The starting design is a 117-residue nanobody that rests its CDR2 and CDR3 loops against a mostly helical surface of its target, a DNA-binding protein from Xanthomonadaceae. All structures and binding changes here are computed predictions, not laboratory observations.

Target: MTATELQIAQKYGAPLIPIEAVAEILGRKPNSLRVLVNHGRGDEVLAAKLRACRAQLGRRVMFRVSDIARLIDEA

Starting nanobody: QVQLVESGGGLVQSGDSLRLSCTASGRSISDYLMGWYRQAPGKRRELVADIISPIFIKYADSVKGRFTISRDNTKDTVYLQMNSLKPEDTAVYYCNARSFDEARHYWGKGTQVTVSS

Predicted complex (target, then binder):
Amino acid sequence: MTATELQIAQKYGAPLIPIEAVAEILGRKPNSLRVLVNHGRGDEVLAAKLRACRAQLGRRVMFRVSDIARLIDEA
Amino acid sequence: QVQLVESGGGLVQSGDSLRLSCTASGRSISDYLMGWYRQAPGKRRELVADIISPIFIKYADSVKGRFTISRDNTKDTVYLQMNSLKPEDTAVYYCNARSFDEARHYWGKGTQVTVSS
């Protein structure tokens, strides 16, 4: 577990987080990030990276904390 | 293209404080992840502080509790408040800007910080 992953886990207390939490971490508006993930063009690198972090929790689309931490660390 | 210019370095005594500034031109810093790195002679450049968003800031363990990074997007400026300075903090401090898009890093030329005992 990286320091970044631990920091996120300590704040949100879960291995999967909703897009609102991802937006808060990345300093983006939730609706803008939702549009980017769902409708972003294939030439938008962040859109592709975020889609790779998605996981399904029932009907909800969530994001793996470990994958978000790696996205941040690899930036 | 973004250009970064650091300022605020100098010679200080152990226990003193300094505030570094990094002013960007060419593009707004609101589009970038901003950070401070440092390099002492004969050592690798190391992360000091990284501000991902207003609520998500990373610090090197060696500076936690002593250094504070902040940003002012209206002035295109990032700050590093360095308190309780130690001789071990002696280094050239570099401002860094990057984005998620192409892992592209932009660097300033650095500002020298020297802490005497």

Numbering runs sequentially along each chain, without an antibody scheme. The binder's F56 and F100 each cover a largely hydrophobic patch, while its S53, K58 and R98 add polar contacts. Each round mutates the binder's parent sequence, meaning the best design so far.

Round 1 changes Y to F at position 32, a CDR1 site with no lasting target contact. What happens to binding?

Prediction: It likely goes down. The phenylalanine makes no steady contact either, and binder S53 loses touch with target L26. The contacts leave the cause unclear.

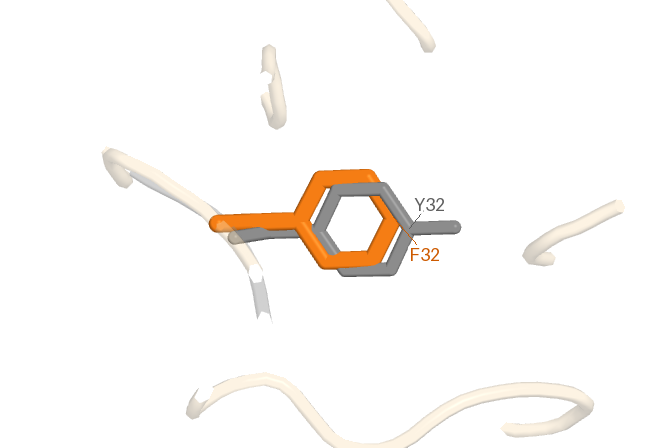
Y to F at position 32, with the old side chain gray and the new one orange; target residues, blue in close-ups, are too distant to appear. Throughout, dashed lines are the polar contacts of just the one model drawn; the description keeps to bonds found in a majority of the models.

Round 2 changes F to L at position 100, whose ring lies against target L26, L46, L71 and A75. Does this make a weaker binder?

Prediction: Yes, weaker. Leucine still reaches the target's leucines but misses A75, suggesting that it fills the patch less completely.

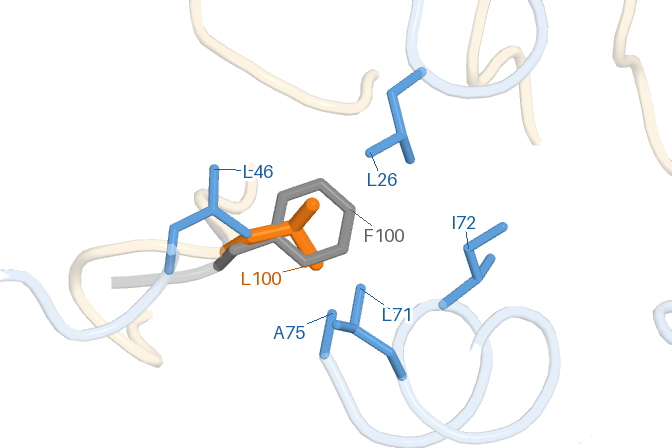
F to L at position 100, with target L26, L46, L71 and A75.

Round 3 pairs F to T at position 56 with R to V at position 98. F56 covers target T4, Q7, I8, I25 and I72, and R98 hydrogen-bonds to the backbone of target A75. Is this an upgrade or a downgrade?

Prediction: A large downgrade. No reliable bound arrangement emerges. Losing the broad aromatic contact is a plausible cause, but neither mutation is tested alone.

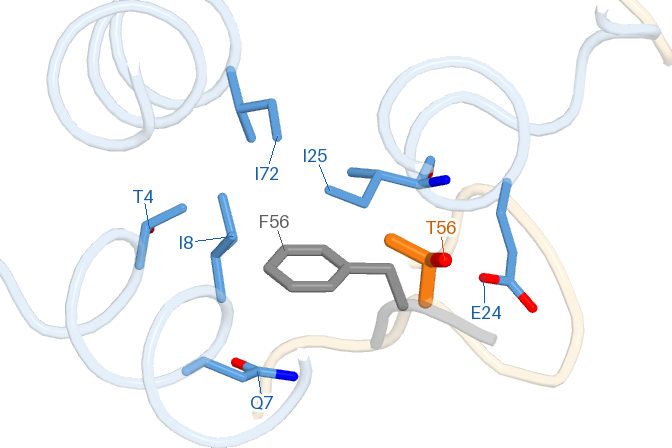
F to T at position 56, overlaid on the earlier pose beside target T4, Q7, I8, I25 and I72.

Round 4 combines I to L at position 57 with H to L at position 105. I57 hydrogen-bonds through its backbone to target Q7, and H105 grazes target A75. Is binding preserved?

Prediction: No, it's reduced. The backbone bond survives, while L105 has no steady partner. These small differences don't clearly explain the drop.

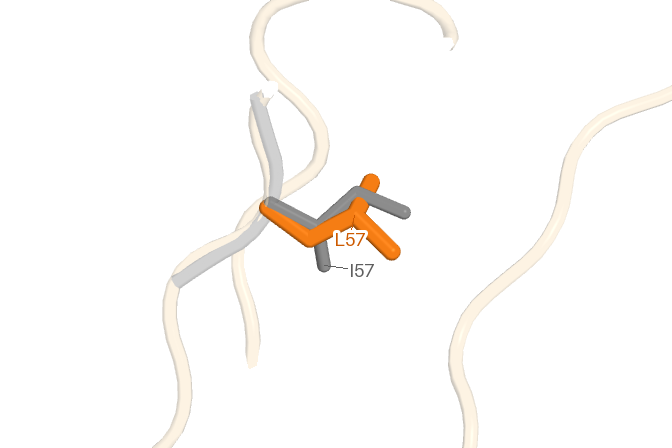
I to L at position 57, with no target residue near enough to draw.

Round 5 changes I to L at position 52 and D to E at position 101. I52 rests on target I72, and D101 brushes target V45 and L46. What happens to binding?

Prediction: It likely falls. L52 adds contacts with target I25 and L26, but E101, now against target V45, comes close to the target's negative D43. Repulsion may outweigh the extra packing.

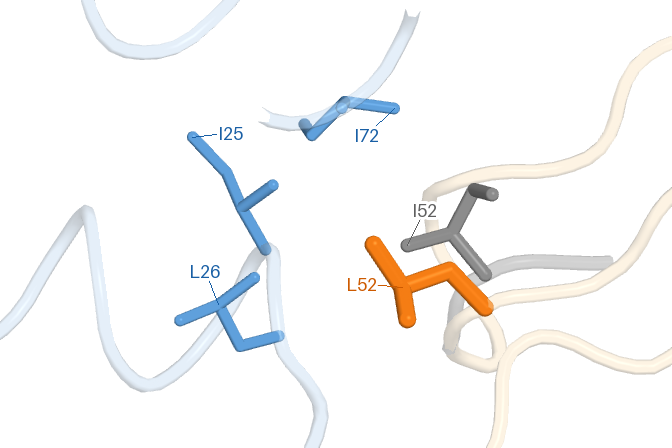
I to L at position 52, with target I25, L26 and I72.

Round 6 changes L to W at position 33 and K to R at position 58. Binder L33 only skims target A75, while K58 hydrogen-bonds to target T4 and forms a salt bridge with target D73. Does the pair weaken binding?

Prediction: No, binding is much stronger, and this becomes the parent sequence. W33 lies against target L26 and I72 and hydrogen-bonds to the L26 backbone, while R58 keeps lysine's partners. The tryptophan seems to fill unused space, though this round cannot divide the credit.

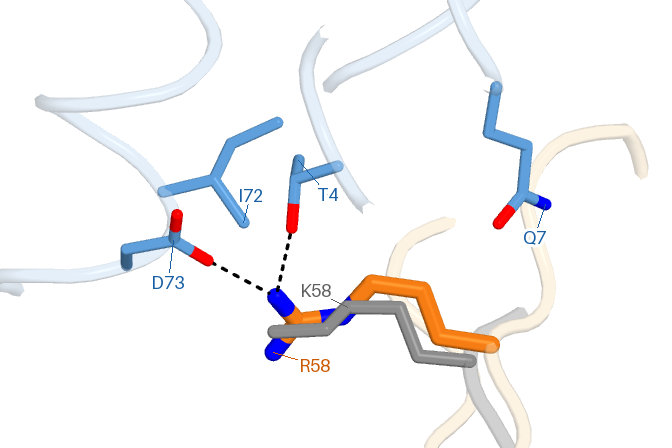
K to R at position 58, with target T4, Q7, I72 and D73.

Round 7 combines R to G at position 58 with F to L at position 100. R58 holds target T4 and D73, and F100 sits among target L26, L33, L36, L46, L50 and L71. Upgrade or downgrade?

Prediction: A steep downgrade. Glycine gives up the hydrogen bond and salt bridge, and L100 reaches only target L26, L46 and L71. Both losses probably contribute.

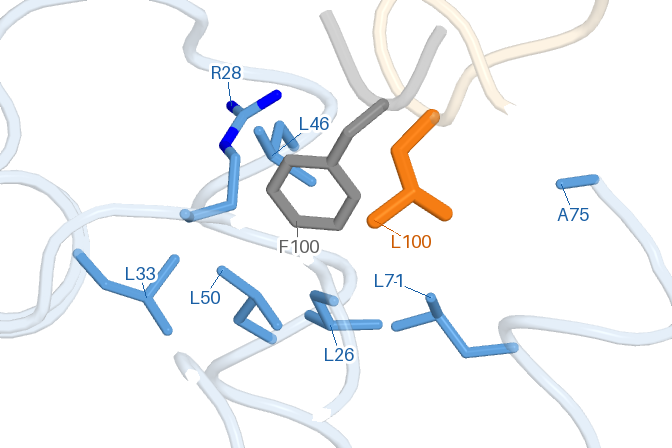
F to L at position 100, with target L26, L33, L46, L50 and L71.

Round 8 changes A to R at position 103, a CDR3 site without a consistent target partner. Is binding preserved?

Prediction: Yes, essentially preserved, and the parent sequence stays. The arginine lands near the target's positive K49 and finds no salt bridge, which may be why it adds nothing here.

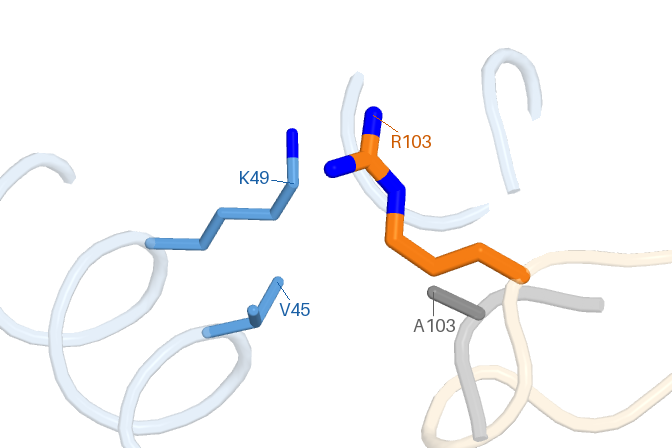
A to R at position 103, with target V45 and K49.

Round 9 changes R to Y at position 98, where arginine now hydrogen-bonds to the backbone of target I72 and A75. What happens to binding?

Prediction: It likely goes up, and Y98 joins the parent sequence. The tyrosine gives up those bonds and leans on target A75, as binder H105 now does too. Binder I52 also reaches target L26. Closer packing may more than repay the lost bonds.

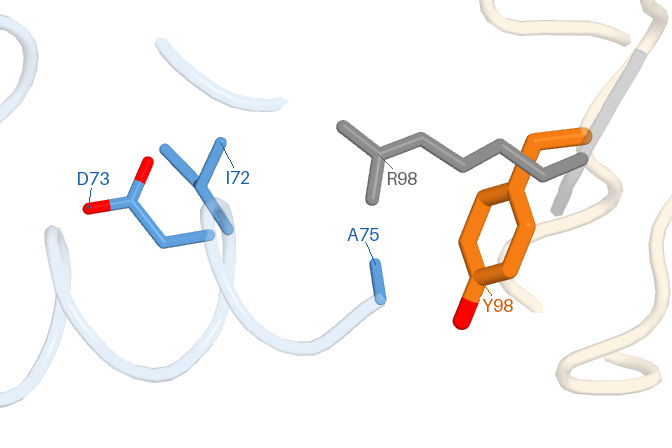
R to Y at position 98, with target I72, D73 and A75.

Round 10 changes I to E at position 55, which lies in CDR2 against target K11, E24 and I25. Does this make a weaker binder?

Prediction: Yes, weaker. Glutamate forms a salt bridge with target K11, but also sits by the like-charged E24 and loses I25. The bridge apparently cannot cover those costs.

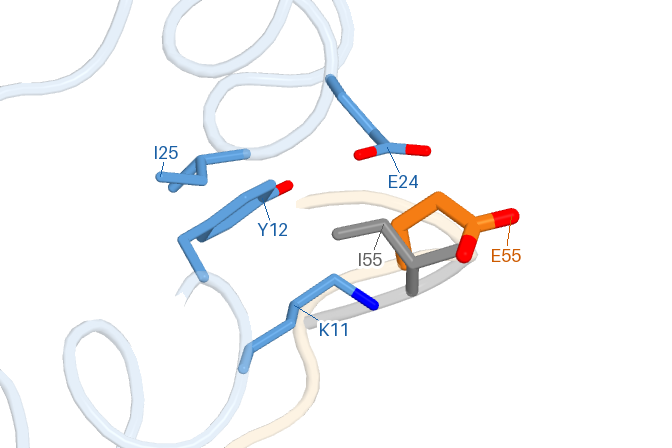
I to E at position 55, with target K11, Y12, E24 and I25.

Round 11 changes A to R at position 103 and H to R at position 105. A103 now just reaches target D43, while H105 rests on target A75 and hydrogen-bonds to its backbone. Is this an upgrade or a downgrade?

Prediction: An upgrade, and both mutations carry forward. R103 forms a salt bridge with target D43 and lies along V45 and L46, while R105 keeps the backbone bond. Since R103 brought no gain in round 8, any benefit from it probably depends on Y98, R105 or both.

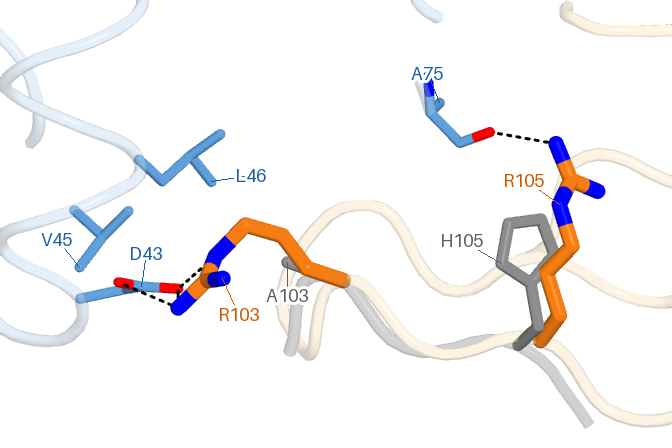
A to R at position 103 and H to R at position 105, with target D43, V45, L46 and A75.

Round 12 changes R to K at position 103, the partner of target D43, V45 and L46. Is binding preserved?

Prediction: No, it's reduced. Lysine makes no salt bridge and only grazes target V45. Charge alone seems insufficient, perhaps because arginine's longer reach and flat tip matter.

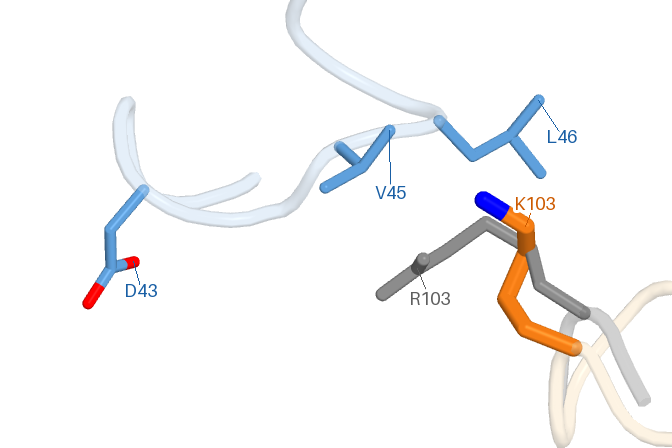
R to K at position 103, with target D43, V45 and L46.

Round 13 pairs W to M at position 33 with F to L at position 100. W33 contacts target L26, I72 and A75, and F100 contacts target L26, R28, L33 and L46. What happens to binding?

Prediction: It likely drops sharply. Methionine loses the backbone hydrogen bond and scarcely reaches target L26, while leucine trades target R28 and L33 for L71. The smaller side chains probably leave this surface underfilled.

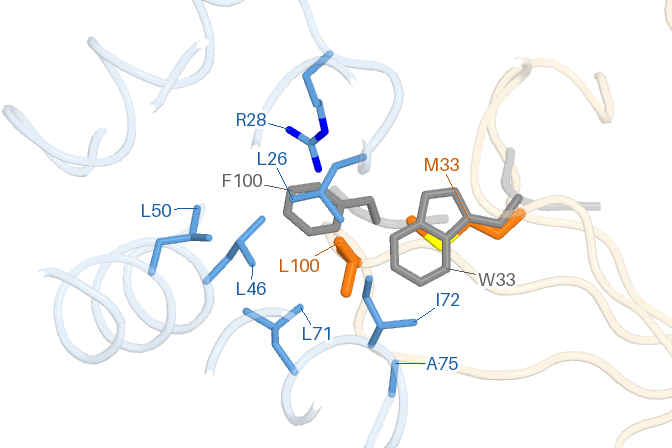
W to M at position 33 and F to L at position 100, with target L26, R28, L46, L71 and I72.

Round 14 changes I to M at position 52 and F to E at position 100. I52 touches target L26 and I72, and F100 occupies the target's leucine-rich patch. Does the pair weaken binding?

Prediction: Yes, greatly. The variant cannot be placed on the target with confidence. Burying a charge among leucines is a likely problem, although methionine may contribute.

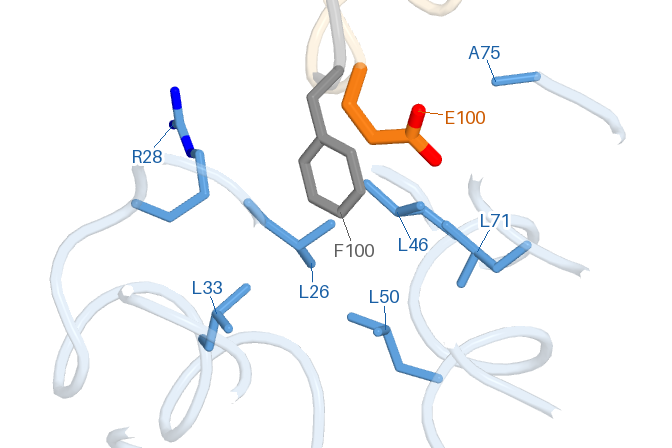
F to E at position 100, overlaid on the earlier pose beside target L26, R28, L33 and L46.

Round 15 changes W to F at position 33, where tryptophan covers target L26, I72 and A75 and bonds to the L26 backbone. Upgrade or downgrade?

Prediction: A large downgrade. Phenylalanine makes only glancing contact with target L26. Being aromatic appears not to be enough without tryptophan's larger ring system and hydrogen-bonding NH.

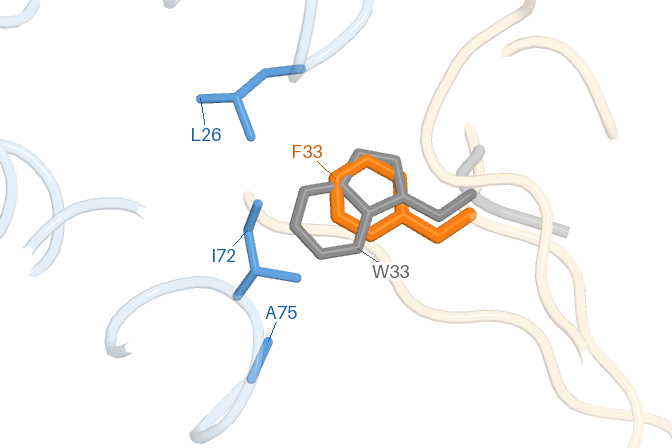
W to F at position 33, with target L26, I72 and A75.

Round 16 changes S to G at position 53, where serine hydrogen-bonds to the backbone of target E24 and I25. Is binding preserved?

Prediction: No, it's greatly reduced. Those bonds vanish, and binder W33, I52 and I55 also lose some packing. The small hydroxyl may hold this whole region against the target.

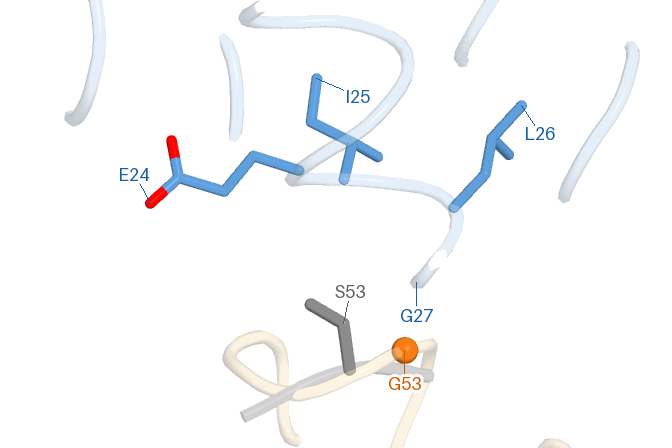
S to G at position 53, with target E24, I25, L26 and G27.

Round 17 changes R to M at position 58, which hydrogen-bonds to target T4 and pairs with target D73. What happens to binding?

Prediction: It likely falls a long way. Methionine still touches target T4 but makes neither polar interaction, suggesting that these supply much of arginine's value.

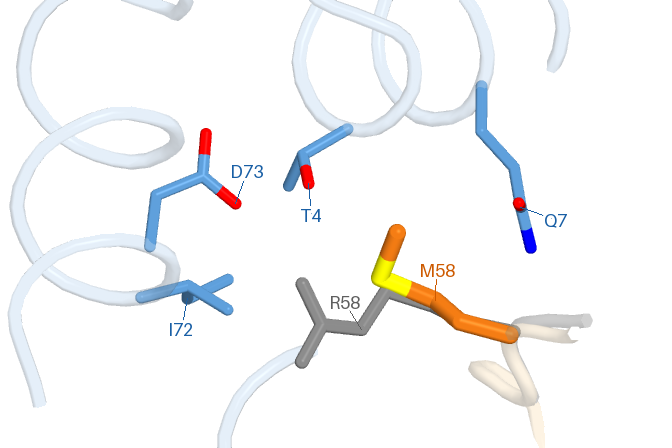
R to M at position 58, with target T4, Q7, I72 and D73.

Round 18 combines S to W at position 53 with Y to D at position 98. S53 bonds to the target backbone at E24 and I25, and Y98 rests on target A75. Does this make a weaker binder?

Prediction: Yes, far weaker. There is no trustworthy model of the complex. Tryptophan may be too bulky for serine's place, and aspartate may be a poor substitute for the tyrosine ring.

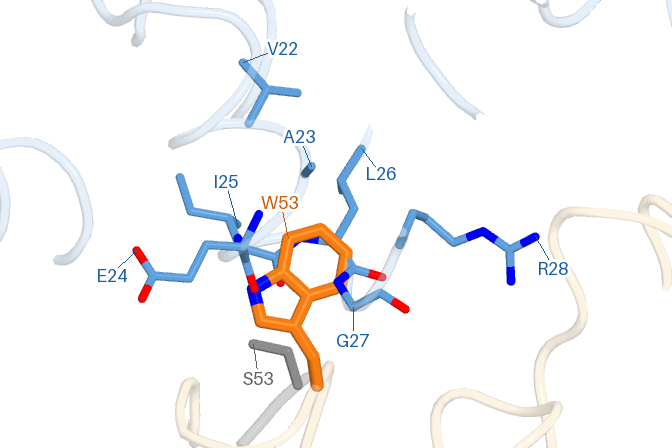
S to W at position 53, overlaid on the earlier pose beside target V22 through R28.

Round 19 changes I to V at position 55, which contacts target K11, E24 and I25. Is this an upgrade or a downgrade?

Prediction: Neither; it's a sideways move, and the parent sequence stays. Valine keeps target K11 and E24, so the contact with I25 seems dispensable.

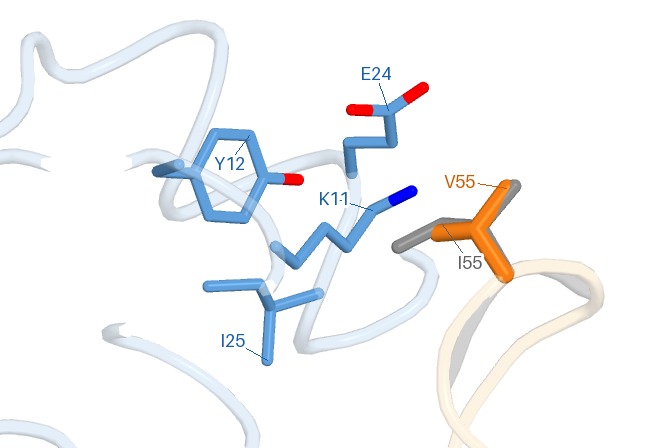
I to V at position 55, with target K11, Y12, E24 and I25.

The best design comes from round 11 and is predicted to bind far better than the start, with a confidently modelled interface. It carries L to W at position 33, K to R at position 58, R to Y at position 98, A to R at position 103 and H to R at position 105.

Final nanobody: QVQLVESGGGLVQSGDSLRLSCTASGRSISDYWMGWYRQAPGKRRELVADIISPIFIRYADSVKGRFTISRDNTKDTVYLQMNSLKPEDTAVYYCNAYSFDERRRYWGKGTQVTVSS

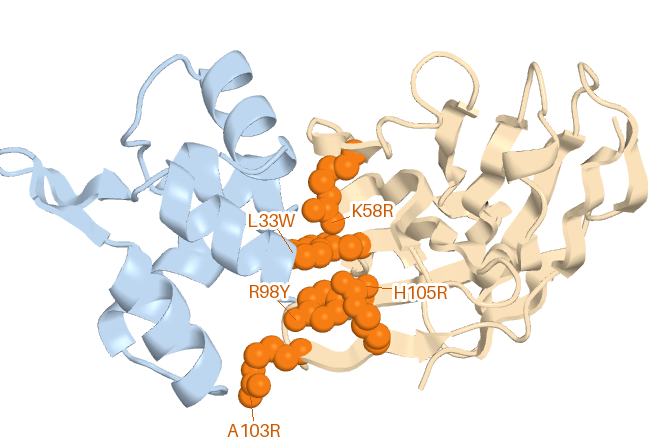
The final complex, with the target pale blue, the binder pale orange and the side chains that differ from the start as orange spheres.

For this target, the predictions favor large aromatic side chains over the hydrophobic surface. Binder W33 covers target L26 and I72, F100 fills the patch around target L26 and L46, and Y98 leans on target A75. Binder F56, against target I8 and I25, also looks important, though it is never mutated alone. Branched hydrophobic residues fill in around them: isoleucine at binder position 52, and isoleucine or valine at 55.

The predictions also favor well-placed polar groups: binder S53 against the target backbone, R58 at target T4 and D73, and R103 at target D43 when accompanied by binder Y98 and R105. They argue against shrinking the aromatics, removing those polar groups or treating lysine as equivalent to arginine at 103. Acidic side chains are best kept out of the leucine patch and away from the target's E24 and D43.